Interviewer: What is the target, and where does the binder sit?

Designer: It is the Vibrio heat-responsive suppressor HrsA, possibly just one domain of it. A nanobody sits across helices, loops and part of a strand, where charged and hydrophobic side chains mix. All structures and outcomes here are computed, and none is confirmed by experiment.

Interviewer: The target sequence is: MLSKLFKGLIGGESLPIFNSTHVLMDDSSKTRDEALQFIANELFNRNYISNPDKFLEDLIARESTDSTGFKDGIATPHAKSKQVKNASIWVVRFSNPIPWETMDNSDVQTVIALSIPNKGSENVMKSLIAISRANMKAEFRDILKNAESDTVATEIDRVLGGVI

The starting nanobody, numbered sequentially rather than by an antibody scheme, is: EVQLQASGGGLVQAGGSLRLSCAASRSLEGIGTTGWYRQAPGKQRELVASIRSSGKTDYPDSVKGRFAISRDNAENTVYLQMNSLKPEDTAVYYCNTRNIADEEFWGQGTQVTVSS

Modelled complex:
């Protein structure tokens, strides 16, 4: 964690929207809001957002308009927020199934989460829509849940190829 | 990018019923909340029914118990059953859907007129 933050500060380089290091395991969260807190904390620690508590509020507010819970253990939590310094996509897998309002009453095993900046977000919004469509396919959902991080990165690149 | 076609409006006497339909150009699964709104002349557009992707519904008090929203995923259609209609229900009714990205898509309106 510190080494990635340190690299961001030293290099001054643009943070990637997604790569294989964005595939994470959350061993402790048991509720939706805990899972969202994990996401906010990770993004803050990696310099993608400026304030984790405010970003969490934005994630919760987005869920309250219509749940991002889908089916087959998948959800797509995201927020368009002034806290977002850099757009990003994350795959988070949970050791504990997470209760979430879903289409099939399944608990969430894996999320694909997005941070969306307020300005210049058109491509990130297209990415969200492309991911939502890919989630209709069982093979895509299986990759998110079970594949190695490099395979996940390859599949995300394929899904987003016309956007990024 | 979702195209919506609202239909089923018309003239009905108070106490009567109408069923509105909102046909979508693509599957409504995984898209998000679909709703019905109405706008009477000189008034602001107001929500009268919504159905979430999970199937949960919501209604304002003014129509609760009289209106029922439902979704048929096989037909890509959302319905609004309006019962016990009153003259104050007279309005243009619009359907709307909100996708995962919070983009809203609106159908053209269908006129409902309730005579006393």
């Amino acid at each position: 964690m510190l080494s990635k933050l340190f690299k961001g500060l030293i290099g001054g380089e643009s943070l990637p929207i997604f790569n294989s290091t964005h595939v994470l395991m959350d061993d402790s969260s048991k509720t939706r809001d805990e899972a969202l807190q994990f996401i906010a904390n990770e993004l803050f620690n990696r310099n993608y957002i400026s304030n984790p508590d405010k970003f969490l509020e934005d994630l919760i507010a987005r869920e309250s308009t219509d749940s991002t819970g889908f089916k087959d253990g998948i959800a797509t939590p995201h927020a368009k927020s002034k806290q977002v310094k850099n757009a990003s996509i994350w795959v988070v897998r949970f050791s504990n199934p997470i209760p979430w309002e879903t289409m099939d009453n399944s608990d969430v095993q894996t999320v694909i989460a997005l941070s969306i900046p307020n300005k210049g977000s058109e491509n990130v919004m297209k990415s969200l829509i492309a991911i939502s469509r890919a989630n209709m396919k069982a093979e895509f959902r299986d990759i998110l849940k079970n594949a190695e991080s490099d395979t996940v990165a390859t599949e995300i690149d394929r899904v987003l190829g016309g956007v990024i | 990018e979702v195209q919506l076609q609202a239909s089923g409006g018309g003239l009905v006497q108070a106490g009567g019923s109408l069923r509105l339909s909102c046909a979508a150009s693509r599957s409504l699964e995984g898209i998000g909340t679909t709703g019905w709104y109405r706008q009477a002349p000189g008034k602001q557009r107001e929500l009268v029914a919504s159905i979430r992707s999970s199937g949960k519904t919501d209604y304002p008090d003014s129509v609760k118990g009289r209106f029922a929203i439902s979704r048929d995923n096989a037909e890509n259609t959302v319905y609004l059953q309006m019962n016990s209609l009153k003259p104050e229900d007279t309005a243009v009714y619009y359907c709307n859907t909100r996708n995962i990205a919070d983009e809203e898509f609106w159908g053209q309106g269908t006129q409902v007129t309730v005579s006393s």

We begin with G30E in the binder's CDR1 and K56R in CDR2. G30 grazes target F70, M103 and S132, and K56 hardly reaches target E101. What happens?

Designer: Predicted affinity rises, and both mutations enter the parent sequence, the best design so far. E30 lies against target R133 and M136 and forms a salt bridge with R133. R56 pairs with E101, while binder R52 loses that pairing. Either new charge pair could explain the gain.

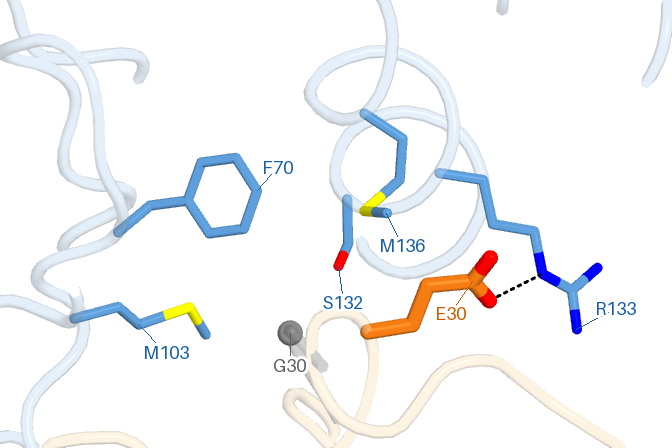
G30E near target R133 and M136, with the old side chain gray, the new one orange and target residues blue. Each close-up shows one of several predicted models, with close polar atoms joined by dashes; the description keeps to bonds found in a majority of the models.

Interviewer: Next come R56Y and I100F. R56 pairs with target E101. I100, in CDR3, rests on target H78, L128 and I129, and its backbone hydrogen-bonds to R62 and H78.

Designer: This is a poorer predicted binder. Y56 touches E101 without a salt bridge, and F100 moves to target F70, losing the isoleucine's contacts. The ring may fit badly, though either mutation could be responsible.

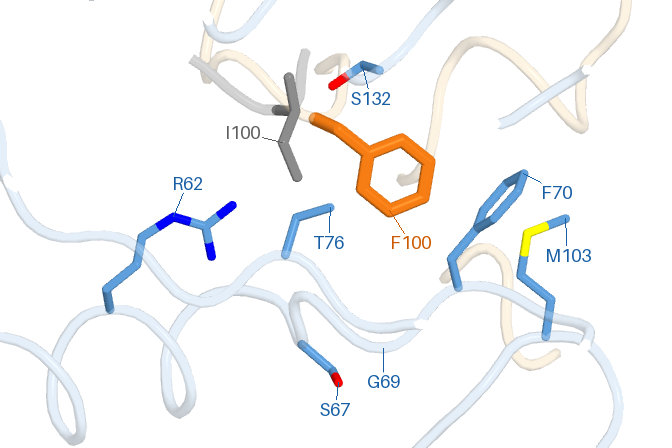
I100F with target R62, F70, T76 and S132.

Interviewer: What about R52S with S53N? Binder R52 only skims target S64, T65, D66 and E101, and S53 leans on target M103.

Designer: Predicted affinity is about the same, so the parent sequence stays. S52 remains marginal and N53 still meets M103. The long arginine seems to contribute little.

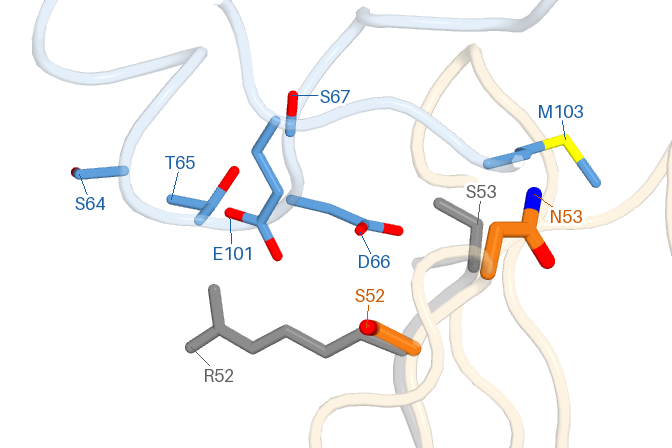
R52S and S53N near target D66, E101 and M103.

Interviewer: And E30G with S54T? E30 contacts target R133 and M136, while S54 touches and hydrogen-bonds to target E101.

Designer: The calculation disfavors the pair. T54 keeps the hydrogen bond and also reaches target T102, but G30 gives up the R133 salt bridge, the likelier cost.

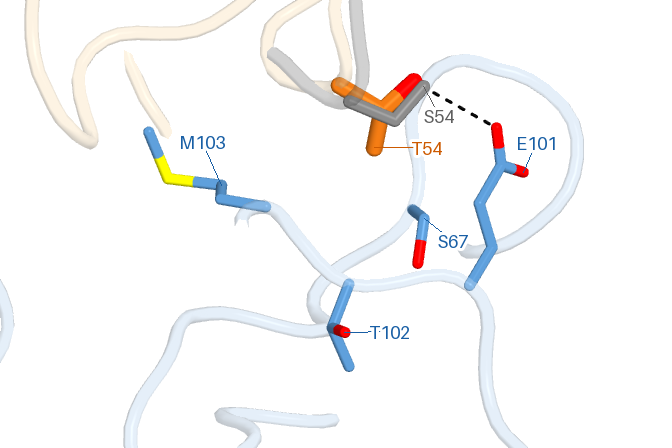
S54T beside target E101 and T102.

Interviewer: Now G32Q joins R52S. Binder G32 scarcely meets target D66, and R52 is still peripheral.

Designer: The predicted effect is positive, and both are carried forward. Q32 rests on D66 and hydrogen-bonds to target R62 and the backbone of S67. Binder S53 gains a backbone hydrogen bond to D66, while S52 hardly touches it. Glutamine's amide both donates and accepts hydrogen bonds, which plausibly suits this polar patch, but this step doesn't separate the mutations.

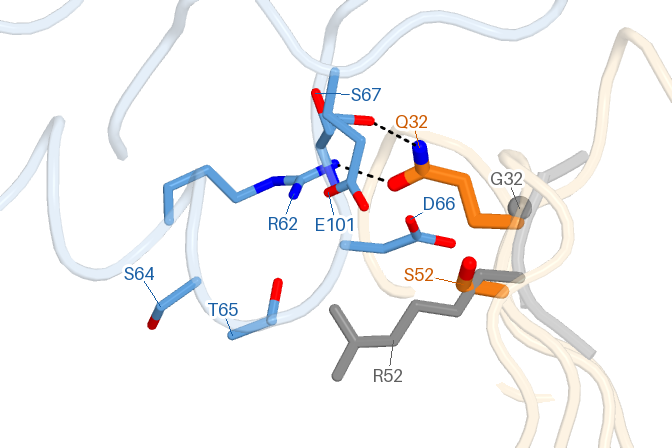
G32Q and R52S near target R62, D66 and S67.

Interviewer: How does R56W fare? The arginine lies along target E101 and forms a salt bridge with it.

Designer: Predicted affinity falls. Tryptophan makes only glancing contact with E101, and its bulk apparently cannot replace the positive charge.

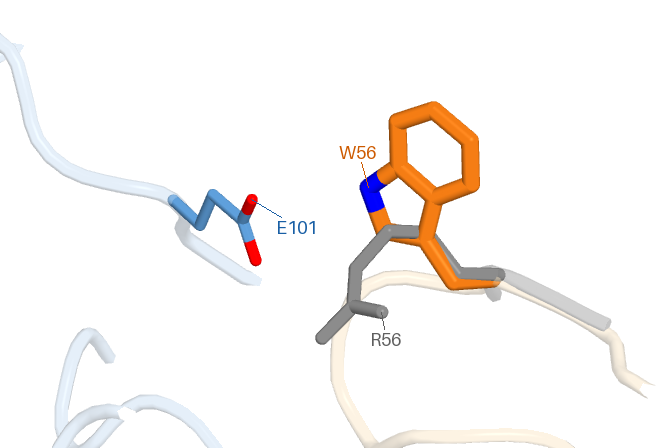
R56W beside target E101.

Interviewer: Then S27W, where the binder's serine just brushes target M136?

Designer: Predicted affinity drops sharply. W27 gains no real contact, while binder E29 loses its salt bridge to target K71, E30 its packing on R133, and Q32 its bond to R62. The large ring may disturb CDR1 as a whole.

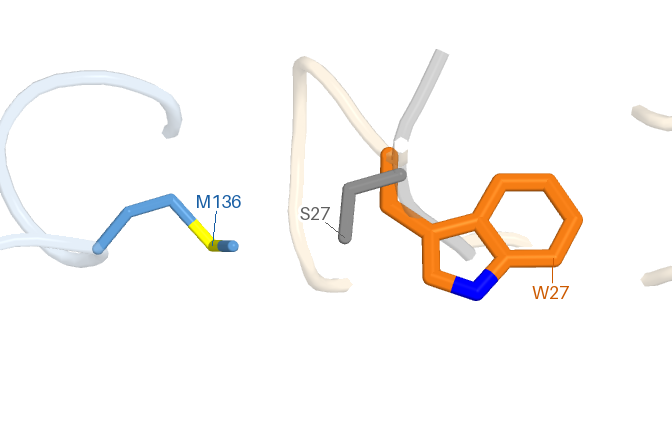
S27W near target M136.

Interviewer: What does S53D do? S53 hydrogen-bonds to target D66 through both backbone and side chain.

Designer: It is strongly disfavored by the calculation, which cannot place the binder reliably. That leaves no contacts to interpret, but a carboxylate beside D66 would be expected to repel it.

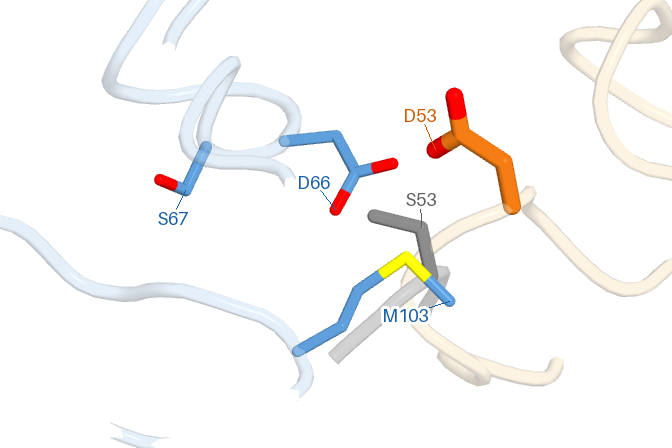
S53D with target D66, S67 and M103.

Interviewer: Consider E29K and R56K. Binder E29 sits on target F70 and M103 and pairs with K71, while R56 pairs with E101.

Designer: The result is a much poorer predicted binder. K29 puts a positive charge near K71. K56 keeps its salt bridge, although binder S54 loses its hydrogen bond to E101. The charge reversal is the more obvious suspect.

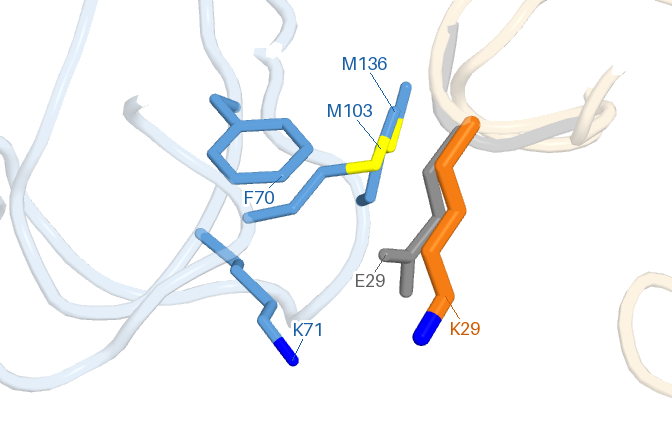
E29K with target F70, K71 and M103.

Interviewer: And Q32H, replacing the glutamine that links target R62, D66 and S67?

Designer: Predicted affinity is lower. H32 bonds to D66 and the S67 backbone but not to R62, and binder S53 loses its backbone bond to D66. A rigid ring probably cannot span this patch as glutamine does.

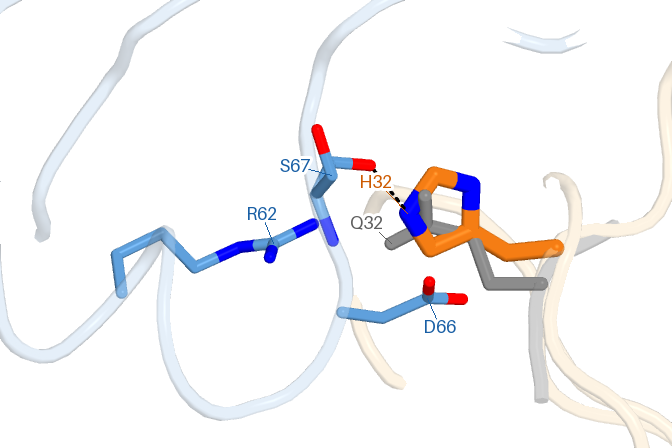
Q32H among target R62, D66 and S67.

Interviewer: Next are E30D and I31V. E30 contacts target R133 and M136, and I31 grazes target M103.

Designer: The predicted effect is negative. D30 keeps the same contacts, salt bridge included, V31 has no stable partner, and binder I100 slips off target I129. Shorter side chains may shift the fit, but the contacts don't clearly explain the loss.

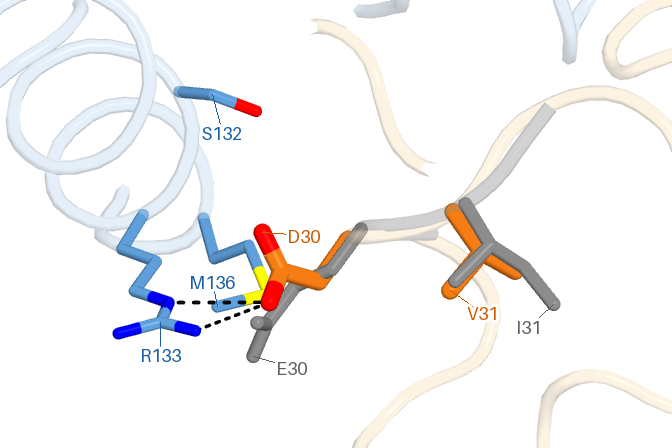
E30D and I31V, with target S132, R133 and M136.

Interviewer: What of R26E with E30Y? Binder R26 lies against target R133, like charges together, while E30 forms a salt bridge with it.

Designer: Predicted affinity falls. E26 does pair with R133, but Y30 finds no lasting contact, and I100 again leaves I129. An acid at 26 seems not to make up for losing the one at 30.

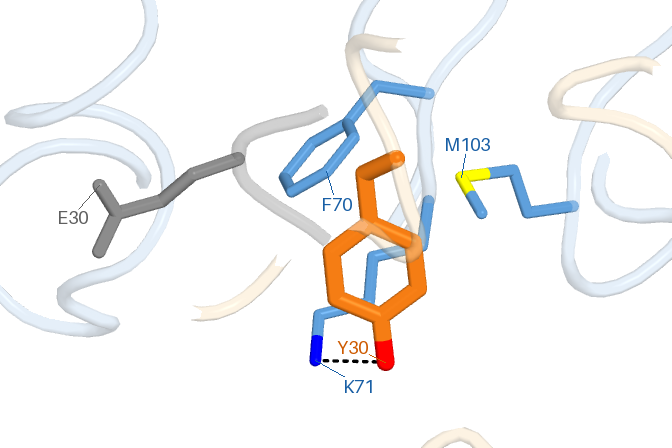
E30Y with target F70, K71 and M103, the parent binder overlaid on the new pose.

Interviewer: Now R56Y with I100Y. R56 holds target E101, and I100 nestles against target H78, L128 and I129.

Designer: Predicted affinity is far lower, and no trustworthy pose emerges. As with phenylalanine, a ring at 100 may be too bulky, but both steps also remove R56.

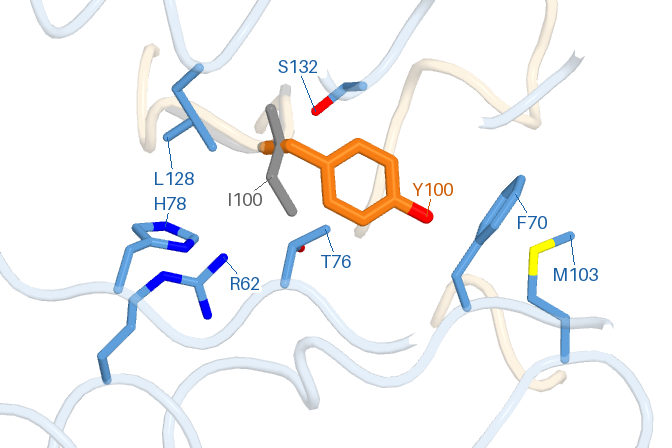
I100Y with target R62, H78 and L128.

Interviewer: And R56Y with L28F? Besides R56 and its E101 pairing, this changes a binder leucine that hardly meets target M103.

Designer: The calculation disfavors it. F28 stays marginal, Y56 has no consistent contact, and S54 loses its bond to E101. A weakened hold on that glutamate is the likely reason.

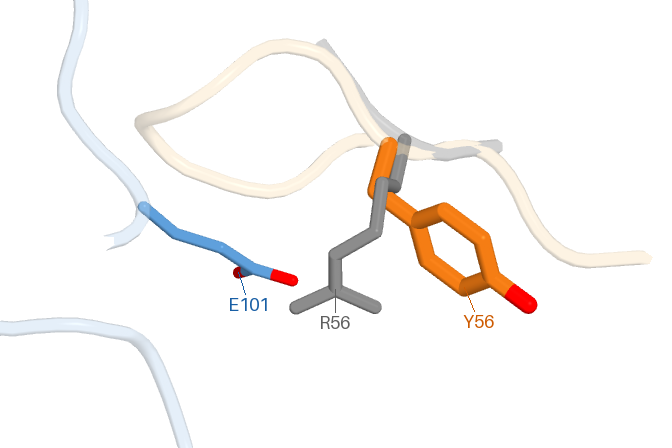
R56Y near target E101.

Interviewer: What about S53K, at the serine bonded to target D66?

Designer: The predicted effect is strongly negative. K53 lies on target F70 and M103 instead of pairing with D66. Binder Q32 and I100 lose their bonds to R62, and T33 its backbone bond to D66. With asparagine tolerated earlier and aspartate not, this position seems to need something small and neutral.

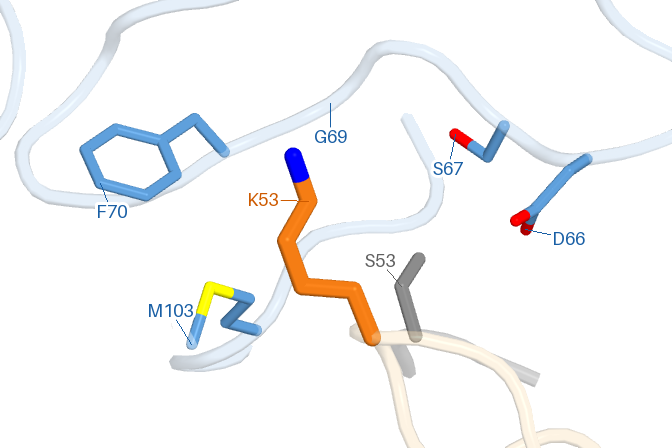
S53K with target D66, F70 and M103.

Interviewer: Then E30S with S52R? E30 pairs with target R133, and S52 only skims target D66.

Designer: That makes a poorer predicted binder. R52 rests on D66 without a salt bridge, and S30 merely brushes target S132 and M136. Losing the R133 pairing is again a plausible cost.

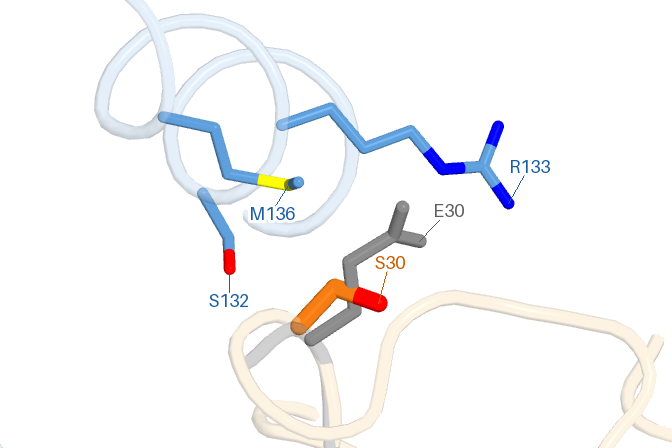
E30S near target S132, R133 and M136.

Interviewer: And S54T alone, where the serine touches and hydrogen-bonds to target E101?

Designer: Predicted affinity rises, and the mutation is kept. T54 retains the hydrogen bond and adds contact with target T102, probably through its extra methyl group. Smaller contacts elsewhere shift both ways. This suggests E30G was the burden when the two came together, though the parent sequence differed then.

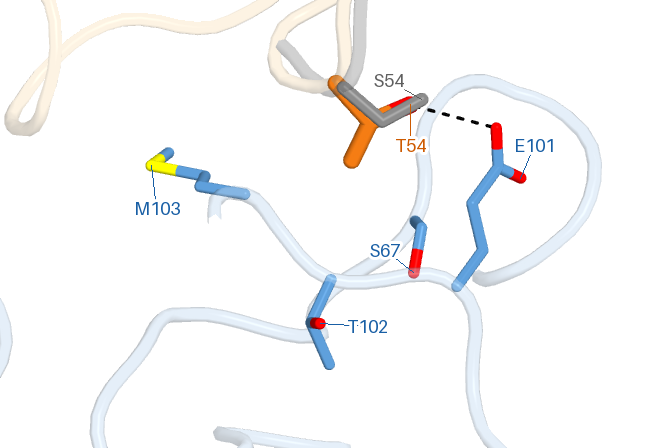
S54T with target E101, T102 and M103.

Interviewer: Which design is best overall?

Designer: The one carrying G30E, G32Q, R52S, S54T and K56R. Its interface is modelled with confidence, and its predicted affinity is far higher than at the start.

Its sequence is: EVQLQASGGGLVQAGGSLRLSCAASRSLEEIQTTGWYRQAPGKQRELVASISSTGRTDYPDSVKGRFAISRDNAENTVYLQMNSLKPEDTAVYYCNTRNIADEEFWGQGTQVTVSS

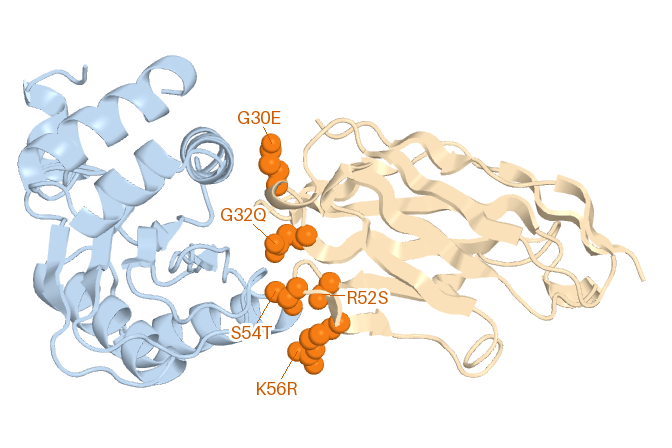
The final complex, with the target pale blue, the binder pale orange and side chains that differ from the start as orange spheres.

Interviewer: So what does this target want from a binder?

Designer: The predictions favor matched charges around a polar center: binder glutamates at 29 and 30 for target K71 and R133, and arginine at 56 for target E101, supported by threonine at 54. Binder Q32, T33 and a small, neutral residue at 53 engage target D66, with Q32 also reaching R62. In CDR3, I100 and A101 cover the hydrophobic patch of target M125, L128 and I129, while the I100 backbone bonds to R62 and H78.

The calculation disfavors charge at binder position 53 and rings at 27, 32 and 56. Designs with a ring at 100, lysine at 29 or a replacement for E30 also fare worse, though each carries a second mutation.